A binder at this site on flavin reductase, from Alphaproteobacteria, faces a mixed surface. Aromatic and aliphatic side chains lie among histidines, charged groups and exposed backbone, so it has to cover the greasy parts without leaving the polar ones buried and unpaired. The binder here is a nanobody, with residues numbered sequentially along each chain and not by an antibody scheme. All structures and outcomes are computed, and none has been measured in the lab.

Target sequence: MNVGRTGFLEGMSRAATSVTIVTTRGPAGKDGVTVSSMTSVSADPPTILVCIHHESPLADMIIRNGTFCINLLRDDQVGLSNLFAGFGKAPRGDKFATGDWSSPGELAPRLREGLAVFDCKLVDNHRSGSHFIFIGEVSDTVVSYGKPLIYGSRSYGIPTYHEENL

Starting nanobody: DVQLVESGGGLVQPGGSLRLSCAASESTIADSRMAWYRQGPGEQRELVAVILDFGMILYADSVKGRFTISRDNAKNMVYLLMSNLRPEDTAVYYCNRKGQTPWGQGTQVTVSS

A model of the two together, with the target as the first chain:
């Protein structure tokens, strides 16, 4: 029995995490995958990270492309989250045919109506156990109105914020 | 390449339970994104459940609340516990490392009175 791992995963299940779609484009191709491991690193310079399993095709593509985009989802974008996690059927095998995506210049696909979109240049990566930590310097940030899509307690969710008079 | 062998299927009455097993060999599937699919007669294969990173688990709406996916990294195994089975759950069930492995033979689940 691996009680340390079981306890760790139970603890992680209690965390509420933002749901994102991480995308890349470049010489190695274009792809995107639903990911919940985003966190900020620094504001000066603007720096963000995401953790991707080292054997994922996305990990190799990010390394070879040198760019990625973190697309934070709104609570009403569960369908996109499911699609990029592998549920449902991409039209003609193209996940990017669903949703409103753009790839200006050499940038990775960005979701036009994403809650927040962080265009990143890969500036460092480090393998820790089963995952790469990809560190990106943020070159552009686009934000929209809405509430974030959250995952926690083994379910998608939406935050309820404390009111001032509670 | 990892080799995956499904087992645990069988004939069960509606409302019954089964636990499917997916044994991996040749390579570890520890912490990989792993999934169960099913294919009914004349239908395309559909995703039923997936374990993503760090405890993120997703289910098809049709099985949510009835099926539970889990893994045992030490045994190199993934499981699908199916409860309250219905006739529409009848299918061949497959496990896969999210499009990275050849499909195995699967295991037949038949729900019939």
């Amino acid at each position: 029995m691996n009680v340390g791992r079981t306890g760790f995963l139970e603890g992680m299940s209690r965390a509420a995490t933002s749901v994102t779609i991480v995308t890349t484009r470049g010489p190695a191709g274009k792809d995107g995958v639903t990911v919940s491991s985003m966190t900020s690193v620094s504001a000066d310079p603007p720096t963000i990270l995401v953790c991707i399993h080292h054997e994922s095709p996305l990990a190799d593509m990010i390394i070879r492309n040198g760019t990625f985009c973190i697309n934070l989802l709104r609570d009403d974008q569960v369908g996109l989250s499911n699609l990029f996690a592998g549920f449902g059927k991409a039209p003609r095998g193209d996940k990017f045919a669903t949703g409103d995506w753009s790839s200006p210049g050499e940038l990775a696909p960005r979701l036009r109506e994403g809650l927040a979109v962080f265009d990143c240049k890969l500036v460092d990566n480090h393998r820790s156990g089963s995952h790469f930590i990809f560190i990106g310097e943020v070159s552009d940030t686009v934000v929209s109105y809405g509430k974030p899509l959250i995952y926690g307690s083994r379910s998608y969710g939406i935050p309820t914020y404390h009111e001032e008079n509670l | 390449d990892v080799q995956l062998v499904e087992s645990g299927g069988g004939l069960v009455q509606p409302g019954g339970s089964l636990r499917l097993s997916c044994a991996a060999s040749e390579s570890t599937i520890a912490d990989s994104r792993m999934a169960w699919y099913r294919q009914g007669p004349g239908e395309q294969r559909e995703l039923v459940a997936v374990i993503l990173d760090f405890g993120m688990i997703l289910y098809a709406d049709s099985v949510k609340g009835r099926f539970t996916i889990s893994r045992d990294n030490a045994k190199n195994m993934v499981y699908l516990l199916m409860s309250n089975l219905r006739p529409e759950d009848t299918a061949v069930y497959y496990c896969n490392r999210k499009g990275q492995t050849p499909w195995g033979q699967g295991t037949q689940v038949t729900v019939s009175s």

Each mutant is built on, and compared with, the template, meaning the best design so far. Mutations are always in the nanobody.

The first mutant changes serine 32 to phenylalanine and arginine 33 to lysine, both in CDR1. Ser32 only grazes target His53, while Arg33 hydrogen-bonds to the backbone of target Thr34. Predicted binding is weaker. No reliable complex emerges, so the cost of the bulky ring cannot be separated from that of replacing arginine.

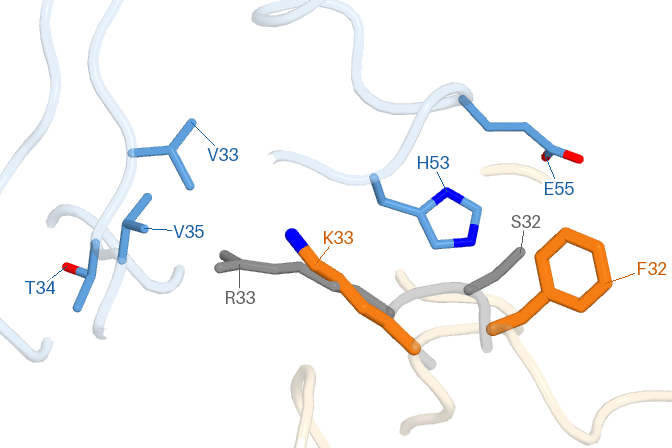
Serine 32 to phenylalanine and arginine 33 to lysine near target Thr34, His53 and Glu55, with old side chains gray, new ones orange and target residues blue. In every panel, a dashed line is a polar contact in that particular model; the description keeps to bonds found in a majority of the models.

The second mutant takes aspartate 31 to tyrosine and aspartate 53 to histidine. Asp31 forms a salt bridge with target Arg5 and rests against Ser130, and Asp53, in CDR2, hydrogen-bonds to target His131. The pair is predicted to weaken binding greatly. The new contacts are uncertain, but removing both carboxylates plausibly costs their polar pairings.

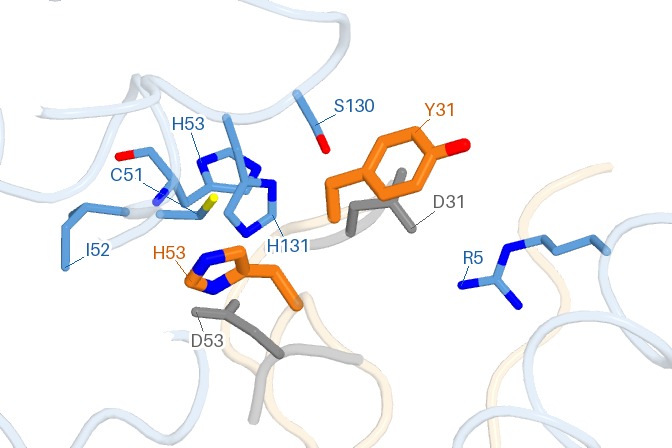
Aspartate 31 to tyrosine and aspartate 53 to histidine, overlaid on the template's pose, with target Arg5, Ser130 and His131.

In CDR2, leucine 58 to phenylalanine comes with tyrosine 59 to glycine. Leu58 nestles among target Phe87, Tyr151 and Tyr156, whereas Tyr59 just brushes Phe87. Predicted binding is much weaker, and the nanobody cannot be placed with confidence. The ring may crowd the aromatic cluster, or glycine may loosen the strand that presents it.

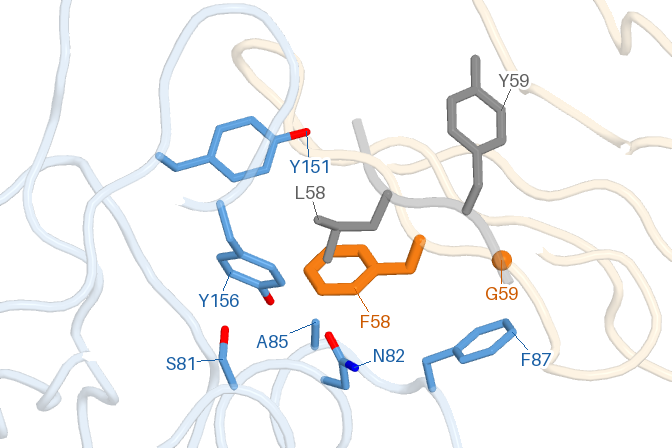
Leucine 58 to phenylalanine and tyrosine 59 to glycine beside target Phe87, Tyr151 and Tyr156.

Valine 50 to isoleucine enlarges a CDR2 side chain that lies against target Phe87. Predicted binding is essentially unchanged, and the template keeps valine. Ile50 meets the same ring, which suggests room for an extra carbon but nothing to gain from it.

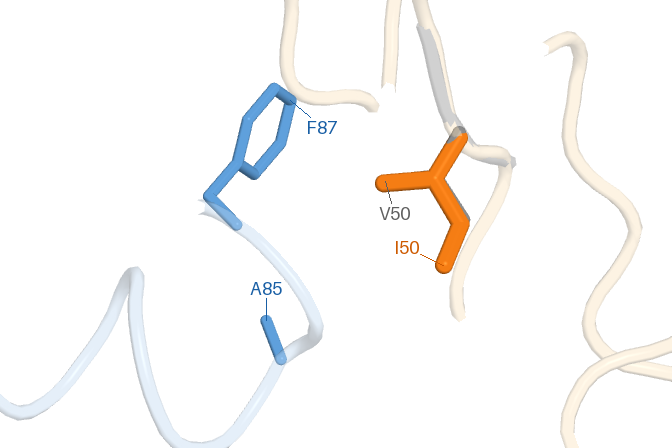
Valine 50 to isoleucine with target Ala85 and Phe87.

Another mutant combines serine 32 to alanine, at the fringe of target His53, with leucine 58 to arginine, in the target's aromatic cluster. Together they are predicted to weaken binding sharply. There is no dependable structure to inspect, although burying a charge among those rings seems the likelier cause.

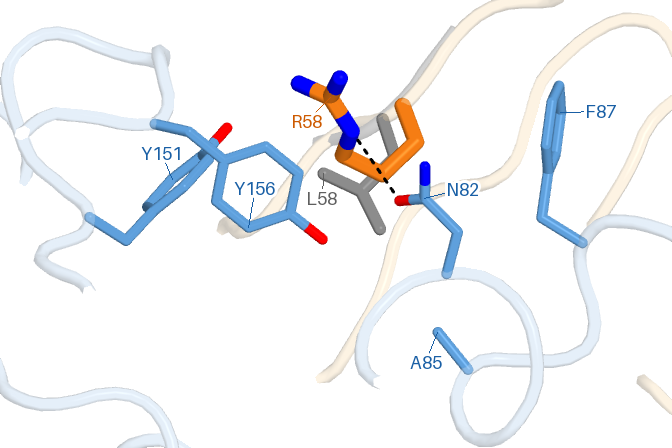
Leucine 58 to arginine among target Phe87, Tyr151 and Tyr156.

Isoleucine 57 to arginine and leucine 58 to glutamine alter neighbours in CDR2. Ile57 hydrogen-bonds through its backbone to target Tyr151, one of the rings that Leu58 touches. Predicted binding is far weaker, with the arrangement of the complex left unresolved. A polar amide may be a poor substitute for leucine, but the arginine could also contribute.

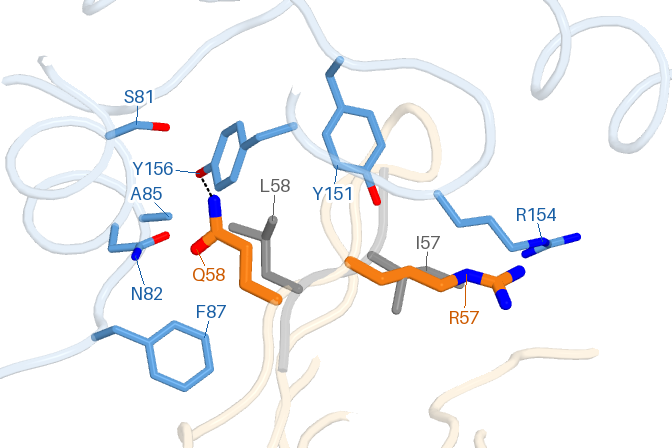
Isoleucine 57 to arginine and leucine 58 to glutamine with target Phe87, Tyr151, Arg154 and Tyr156.

Isoleucine 57 to alanine, made alone, trims the residue whose backbone bonds to target Tyr151. This is predicted to weaken binding, and it yields no trustworthy pose. The contacts do not explain the loss, since alanine has the same backbone groups. Perhaps the branched side chain helps hold the strand in shape.

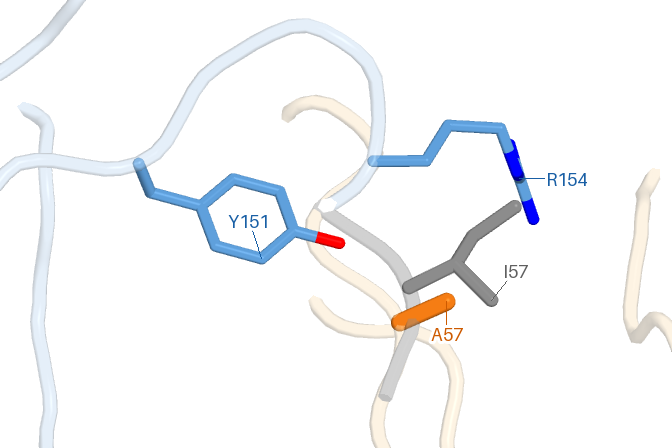
Isoleucine 57 to alanine near target Tyr151 and Arg154.

Aspartate 31 to histidine is paired with isoleucine 57 to glutamate, replacing the partners of target Arg5 and Tyr151 respectively. Predicted binding is weaker, so the starting design remains the template. The mutant's contacts cannot be read reliably. Losing the salt bridge may matter, but the alanine mutant suggests that losing isoleucine could be enough.

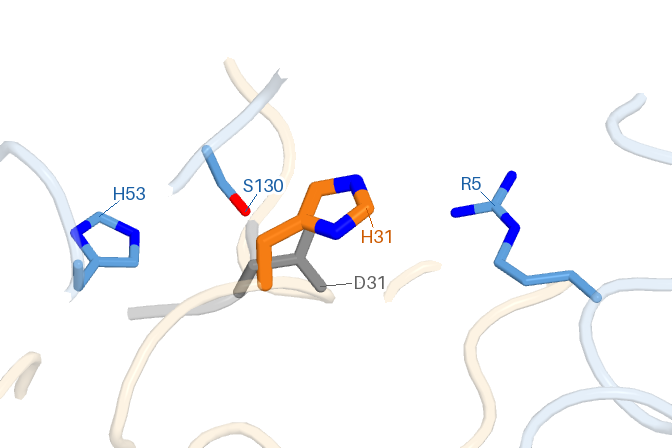
Aspartate 31 to histidine with target Arg5, His53 and Ser130.

At the tip of CDR2, phenylalanine 54 to leucine accompanies glycine 55 to valine. Phe54 sits against target Cys51 and His131, and Gly55 scarcely reaches target Tyr151 and Arg154. Predicted binding is stronger, and this mutant becomes the template. Leu54 now touches target Leu9, while Val55 contacts target Met12 and Tyr151. Elsewhere, Ser32 gains packing and a backbone hydrogen bond with target His53, Leu52 meets target Thr34, and Asp53 loses its hydrogen bond to target His131. Covering the hydrophobic face of the target helix bearing Leu9 and Met12 probably helps, though neither mutation can be credited alone.

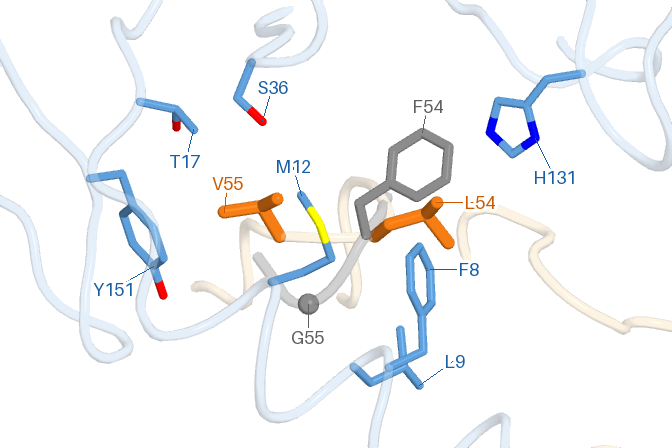
Phenylalanine 54 to leucine and glycine 55 to valine with target Leu9, Met12, His131 and Tyr151.

The next mutant returns leucine 54 to phenylalanine and changes lysine 98 to tyrosine in CDR3. Leu54 leans on target Leu9, and Lys98 makes only glancing contact with target Ala85 and Gly86. The pair is predicted to strengthen binding, and both mutations are carried forward. With Val55 beside it, Phe54 now spans target Phe8, Leu9, Met12 and His131, while Tyr98 hydrogen-bonds to the backbone of target Ala85. CDR1 gives up hydrogen bonds to target Ser130, His53 and Thr34. Broader hydrophobic coverage, the new tyrosine bond, or both apparently outweigh those losses.

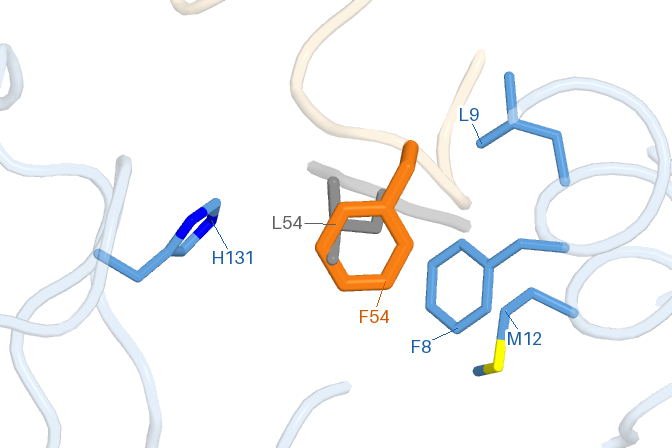
Leucine 54 to phenylalanine with target Phe8, Leu9, Met12 and His131.

Arginine 33 to glutamine puts a shorter, neutral side chain in CDR1. In this template, Arg33 lies against target His53 and Ser56, and its backbone hydrogen-bonds to target Glu55. Predicted binding is stronger, and Gln33 joins the template. It keeps the His53 contact, while Asp53 gains a hydrogen bond to target Ser36 and Tyr98 settles against target Ala85. The benefit may be indirect, with the smaller residue letting the other loops seat better.

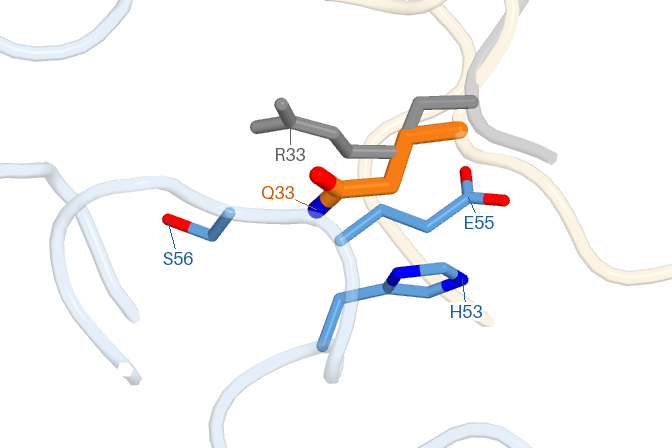
Arginine 33 to glutamine beside target His53, Glu55 and Ser56.

Leucine 52 to isoleucine moves a branch point in a CDR2 residue that now only skims target Thr34 and Ala85. The mutation is predicted to weaken binding greatly. Ile52 presses on target Ala85, and Tyr98 loses its packing there. Asp53 gains a bond to the backbone of target Ser36, Val55 reaches target Thr17, and Asn73 meets target Arg5. These contacts do not account for so large a loss, though branching next to the backbone may distort the loop.

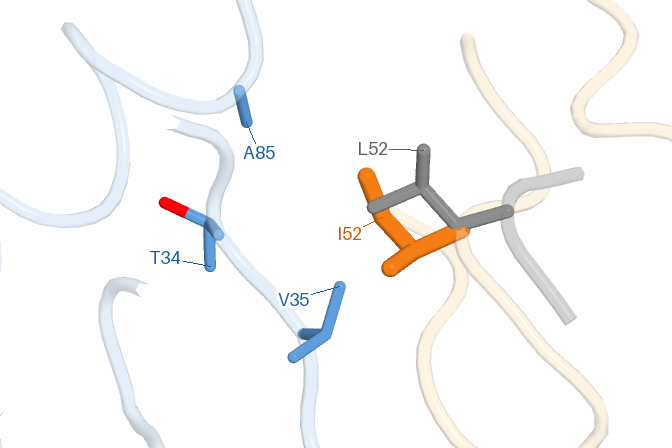
Leucine 52 to isoleucine with target Thr34, Val35 and Ala85.

Valine 55 to phenylalanine and leucine 58 to tyrosine add rings to CDR2. Val55 touches target Met12 and Tyr151, and Leu58 fills the space by target Phe87, Tyr151 and Tyr156. Predicted binding is much weaker. Tyr58 keeps those aromatic partners and adds target Ala85, but Phe55 retains only Met12. Phe54 comes away from target Leu9 and Met12, and Asp53 loses its bond to target Ser36. One or both rings probably push the loop out of place.

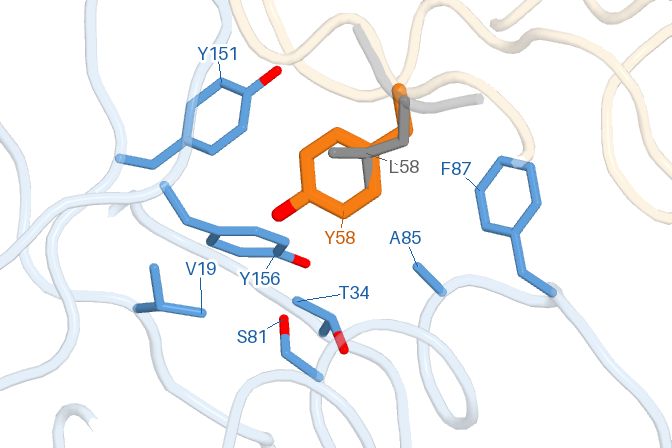
Leucine 58 to tyrosine among target Ala85, Phe87, Tyr151 and Tyr156.

Aspartate 53 to proline is combined with tyrosine 59 to arginine. Asp53 hydrogen-bonds to target Ser36, and Tyr59 lies at the edge of target Phe87. These mutations are predicted to weaken binding severely, leaving no convincing model of the complex. Proline removes the carboxylate and restricts the backbone, while Tyr59 may support the nanobody's own structure, so either could be responsible.

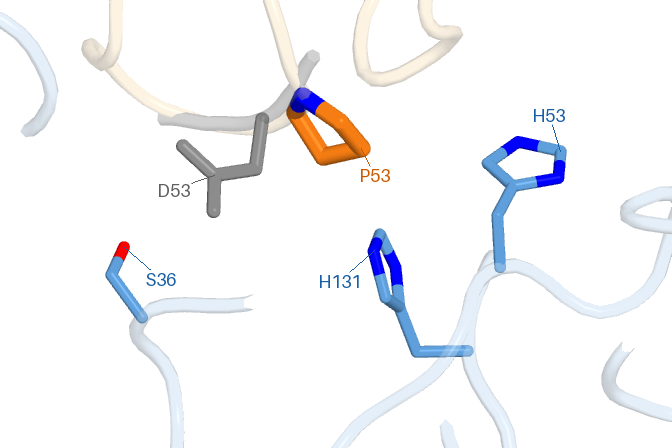
Aspartate 53 to proline near target Ser36, His53 and His131.

Aspartate 31 to asparagine removes a charge with little change in shape. In this template, Asp31 hydrogen-bonds through its backbone to target His53. Predicted binding is weaker. Asn31 sits only loosely by target His53, Ser130 and His131, Tyr98 loses its packing against target Ala85, and Gln100 gains contact with target Pro57. The carboxylate may help position CDR1, even without its original salt bridge to target Arg5.

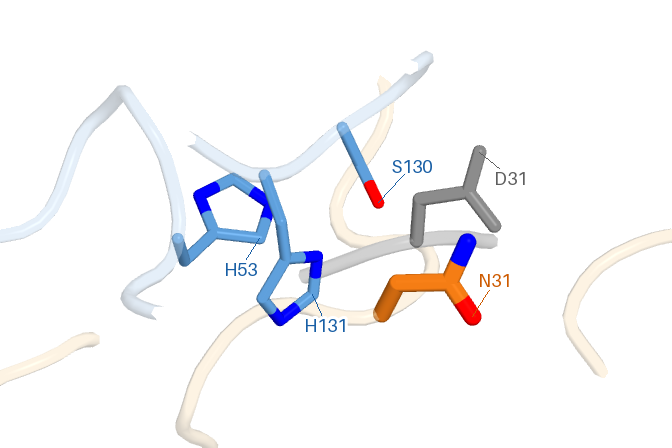
Aspartate 31 to asparagine with target His53, Ser130 and His131.

The best design overall carries arginine 33 to glutamine, glycine 55 to valine and lysine 98 to tyrosine, with position 54 back at phenylalanine. Its predicted binding is far stronger than that of the start, and its interface is modelled with confidence.

Final nanobody: DVQLVESGGGLVQPGGSLRLSCAASESTIADSQMAWYRQGPGEQRELVAVILDFVMILYADSVKGRFTISRDNAKNMVYLLMSNLRPEDTAVYYCNRYGQTPWGQGTQVTVSS

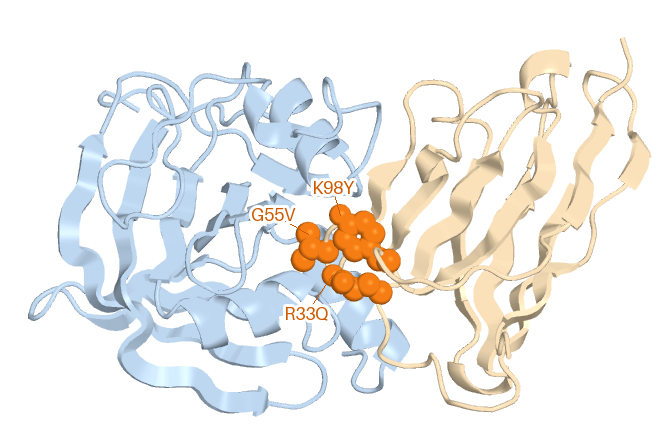
The whole final complex, with the target pale blue, the nanobody pale orange and the side chains that differ from the start as orange spheres.

For this target, the predictions favor a closely fitted, hydrophobic CDR2. Phe54 and a compact Val55 cover the target helix around Phe8, Leu9 and Met12, and Met56 lies against target Thr34, Ser36 and Tyr151. Isoleucine is preferred at 57, and Leu58 occupies the target's aromatic cluster, where Leu47, Ala60 and valine or isoleucine at 50 also meet Phe87. Around this core they favor polar partners: aspartate at 31, glutamine over arginine at 33, Asp53 for target Ser36, Tyr98 for the backbone of target Ala85, and Ser32, Arg97 and Gln100 for target Glu55.

Single mutations argue against isoleucine at 52, alanine at 57 and a neutral amide at 31. Paired mutations argue, less directly, against rings or polar groups at 58, a ring at 55, and replacing Asp53 or Tyr59. Even in the hydrophobic core, the predictions favor side chains of matching shape over ones that are merely larger.